Nanobody variants against a Lentilactobacillus DUF2642 protein

A lone phenylalanine marks the binding site on the target, a DUF2642 domain-containing protein from Lentilactobacillus. It lies on a strand, in a site rich in valine and alanine that also includes polar and charged residues.

Target sequence: MTMLTIATKEISNELMNAYKNKKLVRIQTGDGTLTGSVAAVNDDQAFIERPAKGVTVVKLGSIDHVQVLN

Starting nanobody: EVQLVESGGGLVQPGGSLRLSCAASGFPSSNYYFIHWVRRAPGKGEELVARLFVGTGNTYYADSVKGRFTISADISKNTAYLQMNSLRVEDTAVYYCARYEIPDPSGGWADATAHWGQGTLVTVSS

Predicted complex (target, then binder):
């Protein structure tokens, strides 16, 4: 399994908290941003439900910043 | 080649129960995918009723069904279920299952591809 860095572990915890509290998130990566609700988080990926796109898989290691909305 | 077939719909009185099934065929063996149950009532848009991530067991339920509906899957039978209890007239709808396969997010992220069933009609009426 992929080992998480301290920054990635903090991002994972923030996403898990948003999942539990049913908060929307805006996720920033080098390739752009995406917004949605957190459907699941595992060791190295986040799964984001987006209204027009369904499920989007995001590598945790590619995330620069997570903004919790609401 | 890949196919999802819903079954178990029908006419039921308020307060009754139904179990919907979503049988998958033609998919590669996997225990790592999402199942959605979505319903469409006459004259209304689509509502995500329930979601299951088979790999972790994570679930979501719409507030309108929470406590009454239960999503589950039997991986060995490649079948997902929606147990619907304490049914109400407002639950009347066509129910669809969708299966989202997990892509490789090689570029940082990727959208999952959905496969949909044909739908099964649930009518709740006295």
């Amino acid at each position: 399994m992929t080992m998480l860095t301290i920054a990635t572990k903090e991002i994972s915890n923030e996403l898990m908290n948003a999942y539990k509290n049913k908060k929307l998130v805006r996720i920033q990566t080098g390739d752009g941003t995406l917004t949605g609700s957190v459907a699941a988080v595992n060791d190295d990926q986040a799964f984001i439900e987006r209204p027009a796109k369904g499920v989007t898989v995001v590598k945790l290691g590619s995330i620069d910043h997570v903004q919790v909305l609401n | 080649e890949v196919q999802l077939v819903e079954s178990g719909g029908g006419l039921v009185q308020p307060g009754g129960s139904l179990r919907l099934s979503c049988a998958a065929s033609g998919f590669p063996s996997s225990n790592y995918y999402f199942i959605h149950w979505v319903r469409r009532a006459p004259g209304k848009g689509e509502e995500l009723v329930a979601r299951l991530f088979v790999g972790t067991g994570n679930t979501y339920y719409a507030d309108s069904v929470k406590g009454r509906f239960t999503i589950s899957a039997d991986i060995s039978k490649n079948t997902a279920y929606l147990q619907m209890n304490s049914l109400r007239v407002e639950d009347t709808a066509v129910y669809y299952c969708a299966r989202y396969e997990i892509p490789d997010p090689s570029g940082g992220w990727a959208d999952a591809t959905a496969h949909w069933g044909q739908g099964t009609l649930v009518t709740v009426s006295s």

All structures here are predictions, and every binding outcome is inferred from them without measurement. Numbering runs sequentially along each chain, not by an antibody scheme.

At the start, binder Y32, F34, F53 and I102 gather around that phenylalanine, target F47, while the CDR3 backbone pairs with target V55, V57 and K59. Each variant mutates the template, meaning the best nanobody so far.

What happens with N to I at position 58 and D to H at position 111?

Result: Predicted affinity falls. In the template, binder N58 in CDR2 rests against target Y19, and D111 in CDR3 forms a salt bridge with target R50 and a hydrogen bond with target T56. Losing the charge may matter, but the variant cannot be placed reliably.

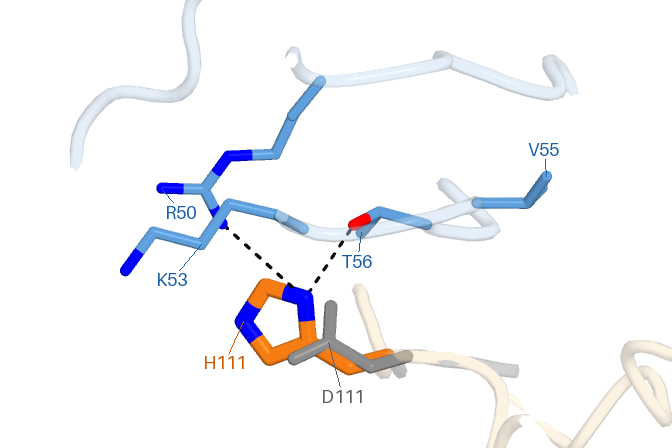
D to H at position 111, old side chain gray and new orange, with target R50 and T56 among the blue residues. Dashes in these pictures mark polar contacts in a single prediction; a bond that most other predictions lack is treated as absent in the text.

How does CDR1 take Y to W at position 32 with F to Y at position 34?

Result: Predicted affinity falls sharply. Both original rings touch target F47, with Y32 also hydrogen-bonding to target N42 and F34 contacting target A39 and V55. Larger rings may crowd this patch, though there is no dependable model to confirm it.

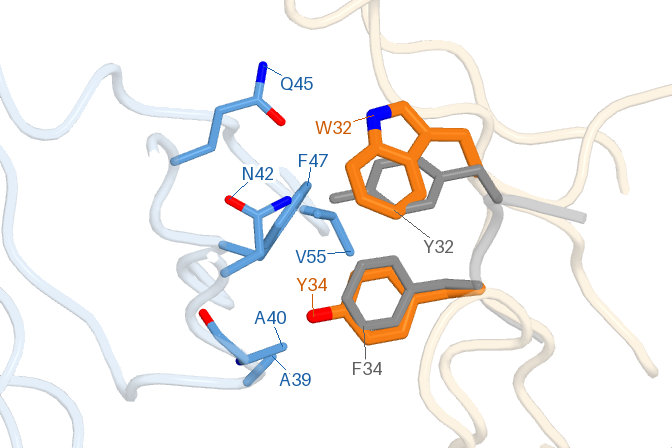
Y to W at position 32 and F to Y at position 34, overlaid on the template's pose near target F47.

What does P to L at position 105 do?

Result: Predicted affinity holds about steady, and the template stays. Leucine meets target V57 and K59 just as this CDR3 proline does. A new backbone hydrogen bond from binder G108 to target D31 brings no evident benefit.

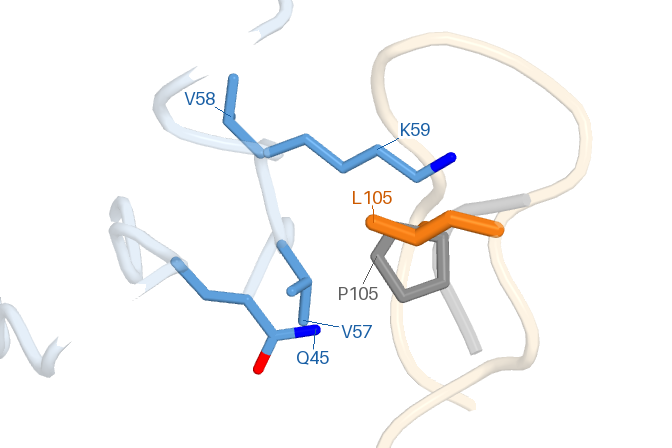
P to L at position 105, beside target V57 and K59.

What if Y to N at position 32 accompanies P to L at position 105?

Result: Predicted affinity rises, and this variant becomes the template. Binder N32 only grazes target F47 and lacks tyrosine's bond to target N42, while L105 adds target V58, and binder H36 and R51 gain contacts with target E49. Since leucine alone is neutral, the smaller residue at position 32 probably helps, alone or jointly, perhaps by letting the binder settle differently.

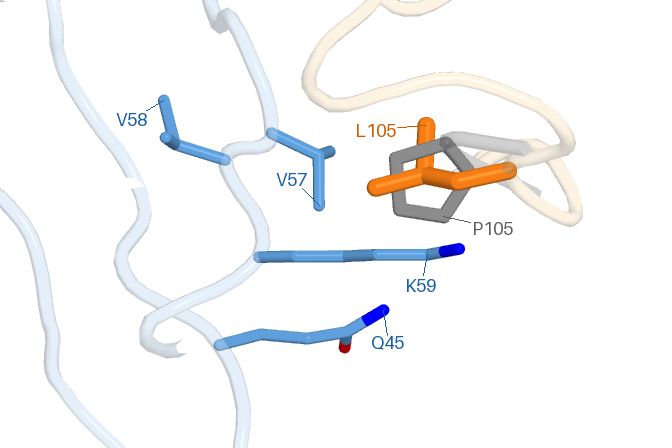
P to L at position 105, with target V57, V58 and K59.

What follows from T to Q at position 56?

Result: Predicted affinity rises sharply, and the mutation joins the template. This CDR2 threonine has no consistent partner, whereas glutamine hydrogen-bonds to target N42. Its longer side chain presumably brings an amide within reach of that loop.

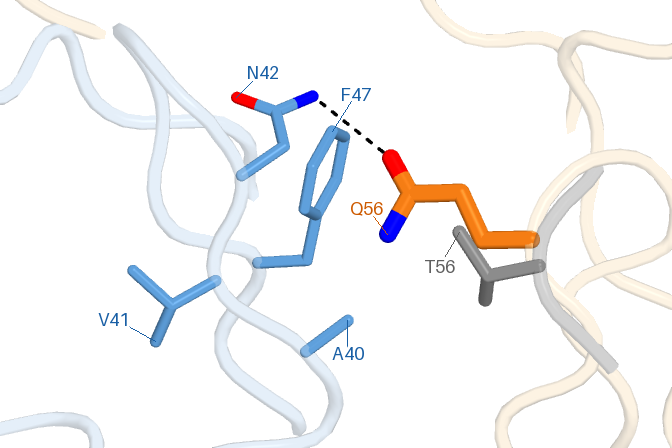
T to Q at position 56, near target N42 and F47.

How does I to N at position 102 fare?

Result: A large fall in predicted affinity follows. The CDR3 isoleucine lies against target F47 and V57, while asparagine instead hydrogen-bonds to target Q45. That bond seems a poor trade for covering two hydrophobic side chains.

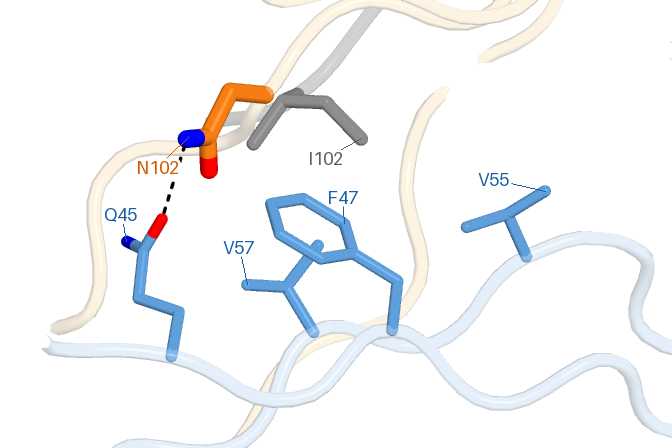
I to N at position 102, with target Q45, F47 and V57.

What about I to R at position 102?

Result: Predicted affinity again falls steeply. Arginine gives up target F47 and V57 and merely brushes target Q45, while binder N58 loses its bond to target Y19. Both replacements suggest that this spot needs a nonpolar side chain.

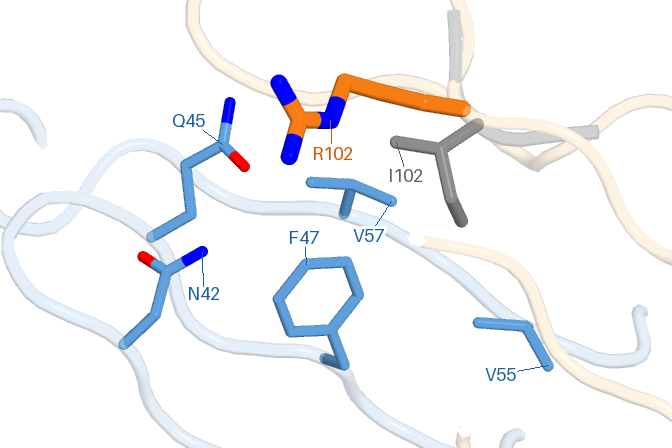
I to R at position 102, with target Q45, F47 and V57.

What is the effect of W to D at position 109?

Result: Predicted affinity falls far below the template's. The CDR3 tryptophan spreads over target L34, T56 and V58. The variant has no trustworthy pose, but a small, charged aspartate is probably ill suited to that largely nonpolar surface.

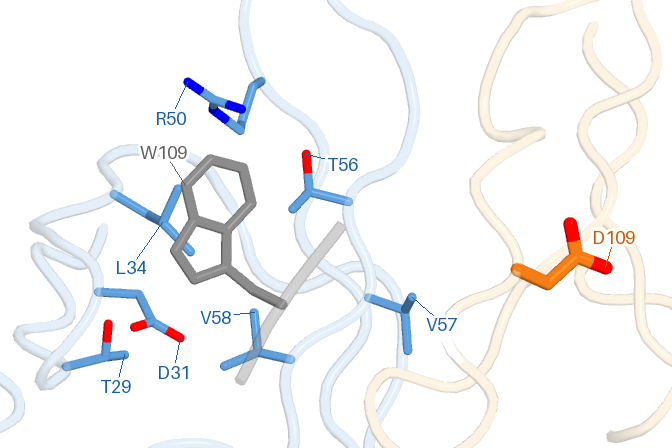
W to D at position 109, overlaid on the template's pose near target L34, T56 and V58.

Where do F to L at position 34 and L to V at position 105 lead?

Result: Predicted affinity falls heavily. Binder L34 keeps target V55 but loses target A39 and F47, and V105 no longer reaches target V58. Both side chains shrink, so thinner packing is a plausible cause, and a new salt bridge from binder D63 to target K22 does not compensate.

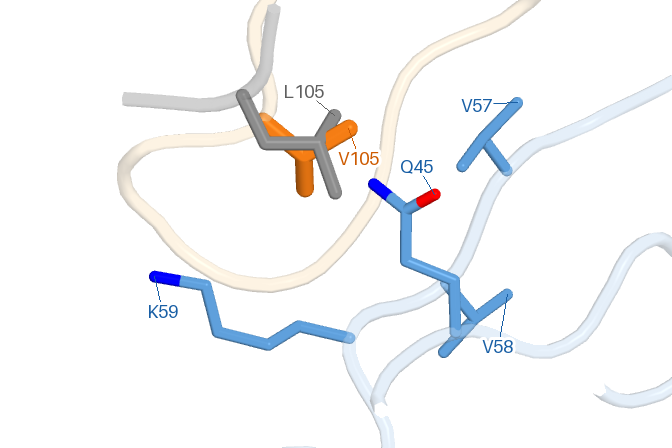
L to V at position 105, beside target V57, V58 and K59.

How do N to M at position 58 and G to Y at position 108 compare with the template?

Result: Predicted affinity falls. Methionine touches target Y19 and A40 but lacks asparagine's hydrogen bond to the former. The CDR3 tyrosine keeps the backbone bond to target K59 and lies against target T29, G30, D31 and S62, though glycine's bond to target D31 disappears. The lost bonds may outweigh the added surface.

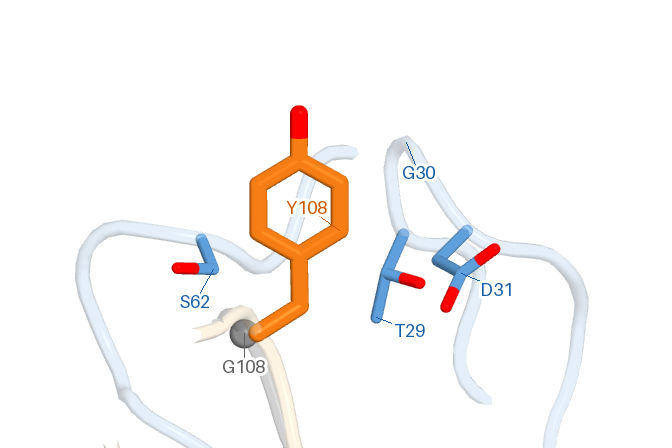
G to Y at position 108, with target T29, G30, D31 and S62.

What comes of T to P at position 59 with P to G at position 103?

Result: The fall in predicted affinity is large. Binder T59 in CDR2 and P103 in CDR3 only skim target Y19 and V57, respectively, and their replacements make no lasting contact. Binder F34 and R51 also lose target A39, so altered backbone flexibility may disturb the wider interface.

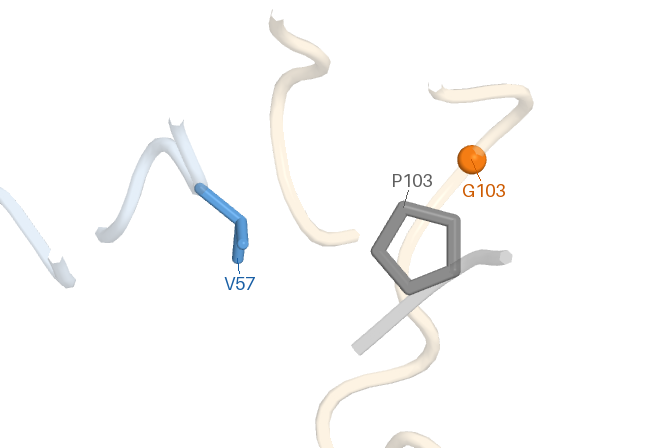
P to G at position 103, near target V57.

How does CDR3 respond to G to N at position 107 and A to F at position 112?

Result: Predicted affinity falls sharply. In the template, the G107 backbone bonds to target K59, and A112 sits against target V55, pairing with its backbone. Added bulk could disrupt this pairing, although the variant's placement is too uncertain to tell.

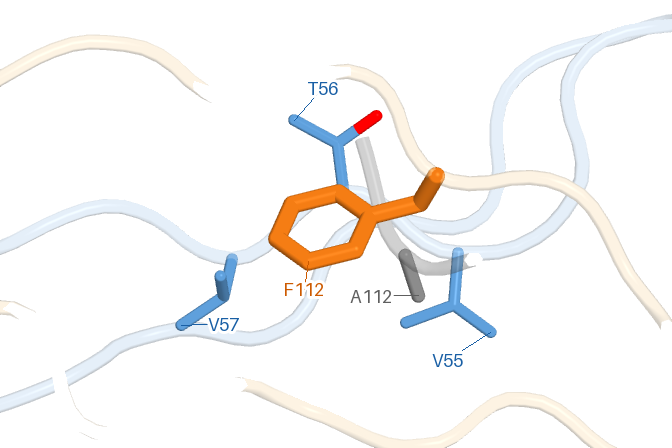
A to F at position 112, overlaid on the template's pose near target V55 and V57.

And A to T at position 112 alone?

Result: Here predicted affinity falls. Threonine keeps alanine's contacts and adds a hydrogen bond to the backbone of target V55, but binder Y100 loses its contact with that valine. The branched side chain may interfere with neighboring packing.

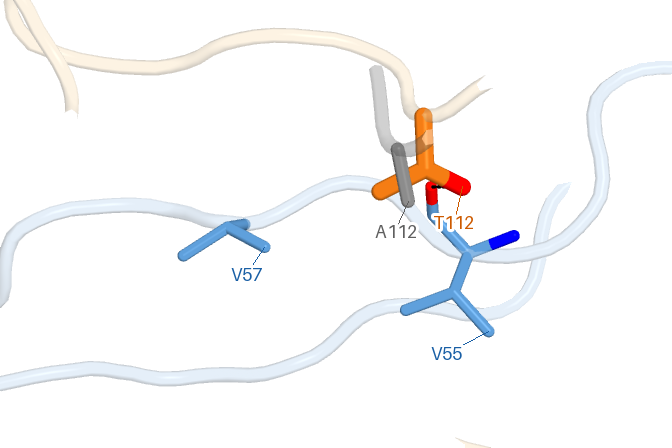
A to T at position 112, beside target V55 and V57.

What do N to W at position 58 and G to D at position 107 produce?

Result: Predicted affinity falls a long way. Tryptophan covers target M16, Y19, A39, A40 and V41 but forfeits the hydrogen bond to target Y19. Aspartate scarcely meets target K59 and S62, and glycine's backbone bond is gone. Either mutation could be responsible.

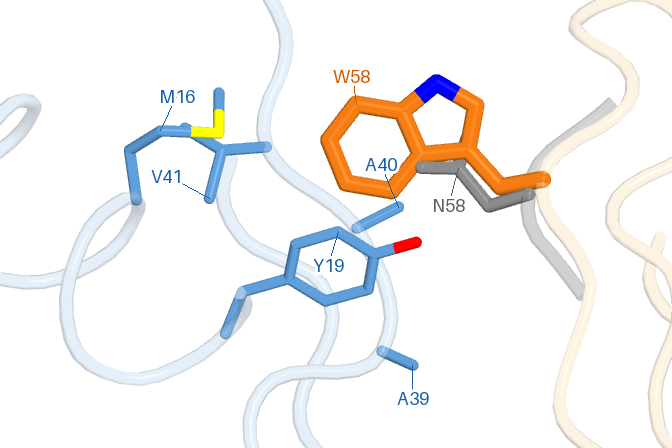
N to W at position 58, with target M16, Y19 and A40.

What happens with A to V at position 110 and A to I at position 112?

Result: There is a fall in predicted affinity. The backbone bonds to target V57 and V55 survive, and isoleucine adds contact with target V57. However, binder F34 loses target A39, and binder H36 and R51 lose contacts with target E49, suggesting that the bulk shifts the fit.

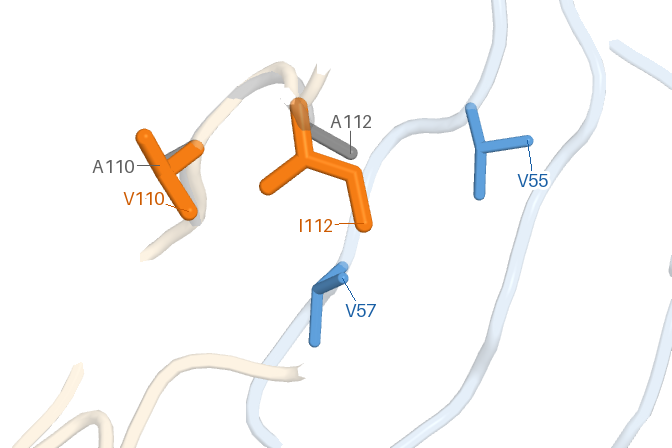
A to V at position 110 and A to I at position 112, beside target V55 and V57.

How does L to I at position 105 fare?

Result: Predicted affinity rises, making this the template. Both isomers touch target V57, V58 and K59, so those contacts do not explain the gain. Branching nearer the backbone may adjust the loop: binder I102 gains target V55 and G108 bonds to target S62, while G107 releases target K59.

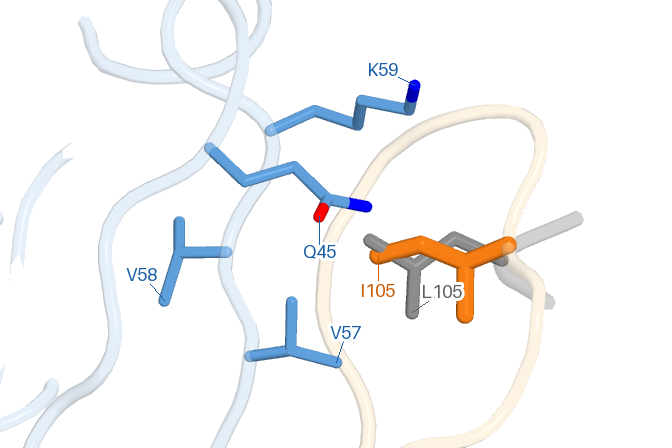
L to I at position 105, with target V57, V58 and K59.

What does W to L at position 109 do?

Result: Predicted affinity falls. Leucine retains target T56 and V58 but misses target T29 and L34, which tryptophan reaches in this template. As with aspartate, the missing broad ring probably matters, and being hydrophobic is not enough.

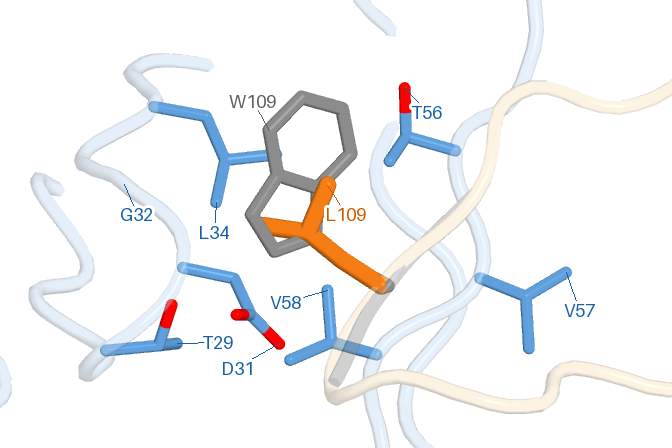
W to L at position 109, with target T29, L34, T56 and V58.

The best design overall carries Y to N at position 32, T to Q at position 56 and P to I at position 105, and its predicted affinity is far above that of the start.

Final sequence: EVQLVESGGGLVQPGGSLRLSCAASGFPSSNNYFIHWVRRAPGKGEELVARLFVGQGNTYYADSVKGRFTISADISKNTAYLQMNSLRVEDTAVYYCARYEIPDISGGWADATAHWGQGTLVTVSS

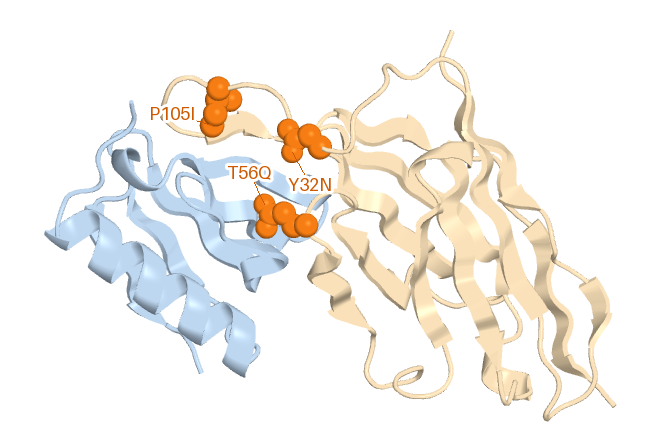
The final complex, with the target pale blue, the binder pale orange and side chains that differ from the start as orange spheres.

For this target, the predictions favor hydrophobic cover of target F47 by binder F34, F53 and I102, with isoleucine at position 105 and tryptophan at 109 along the strand carrying target V58. Binder G108, A110 and A112 pair with that strand's backbone and appear best kept small, and asparagine is preferred to tyrosine at position 32 in the combination tested. The favored polar links join binder Q56 to target N42, binder N58 to target Y19, binder H36 and R51 to target E49, and binder D111 to target R50.

The predictions disfavor polar or charged residues at position 102, smaller ones at 109 and larger ones at 112. Paired mutations also caution against replacing binder F34 or N58, or adding proline at 59 while removing it at 103. Extra contacts offer little predicted benefit when they displace existing packing or hydrogen bonds.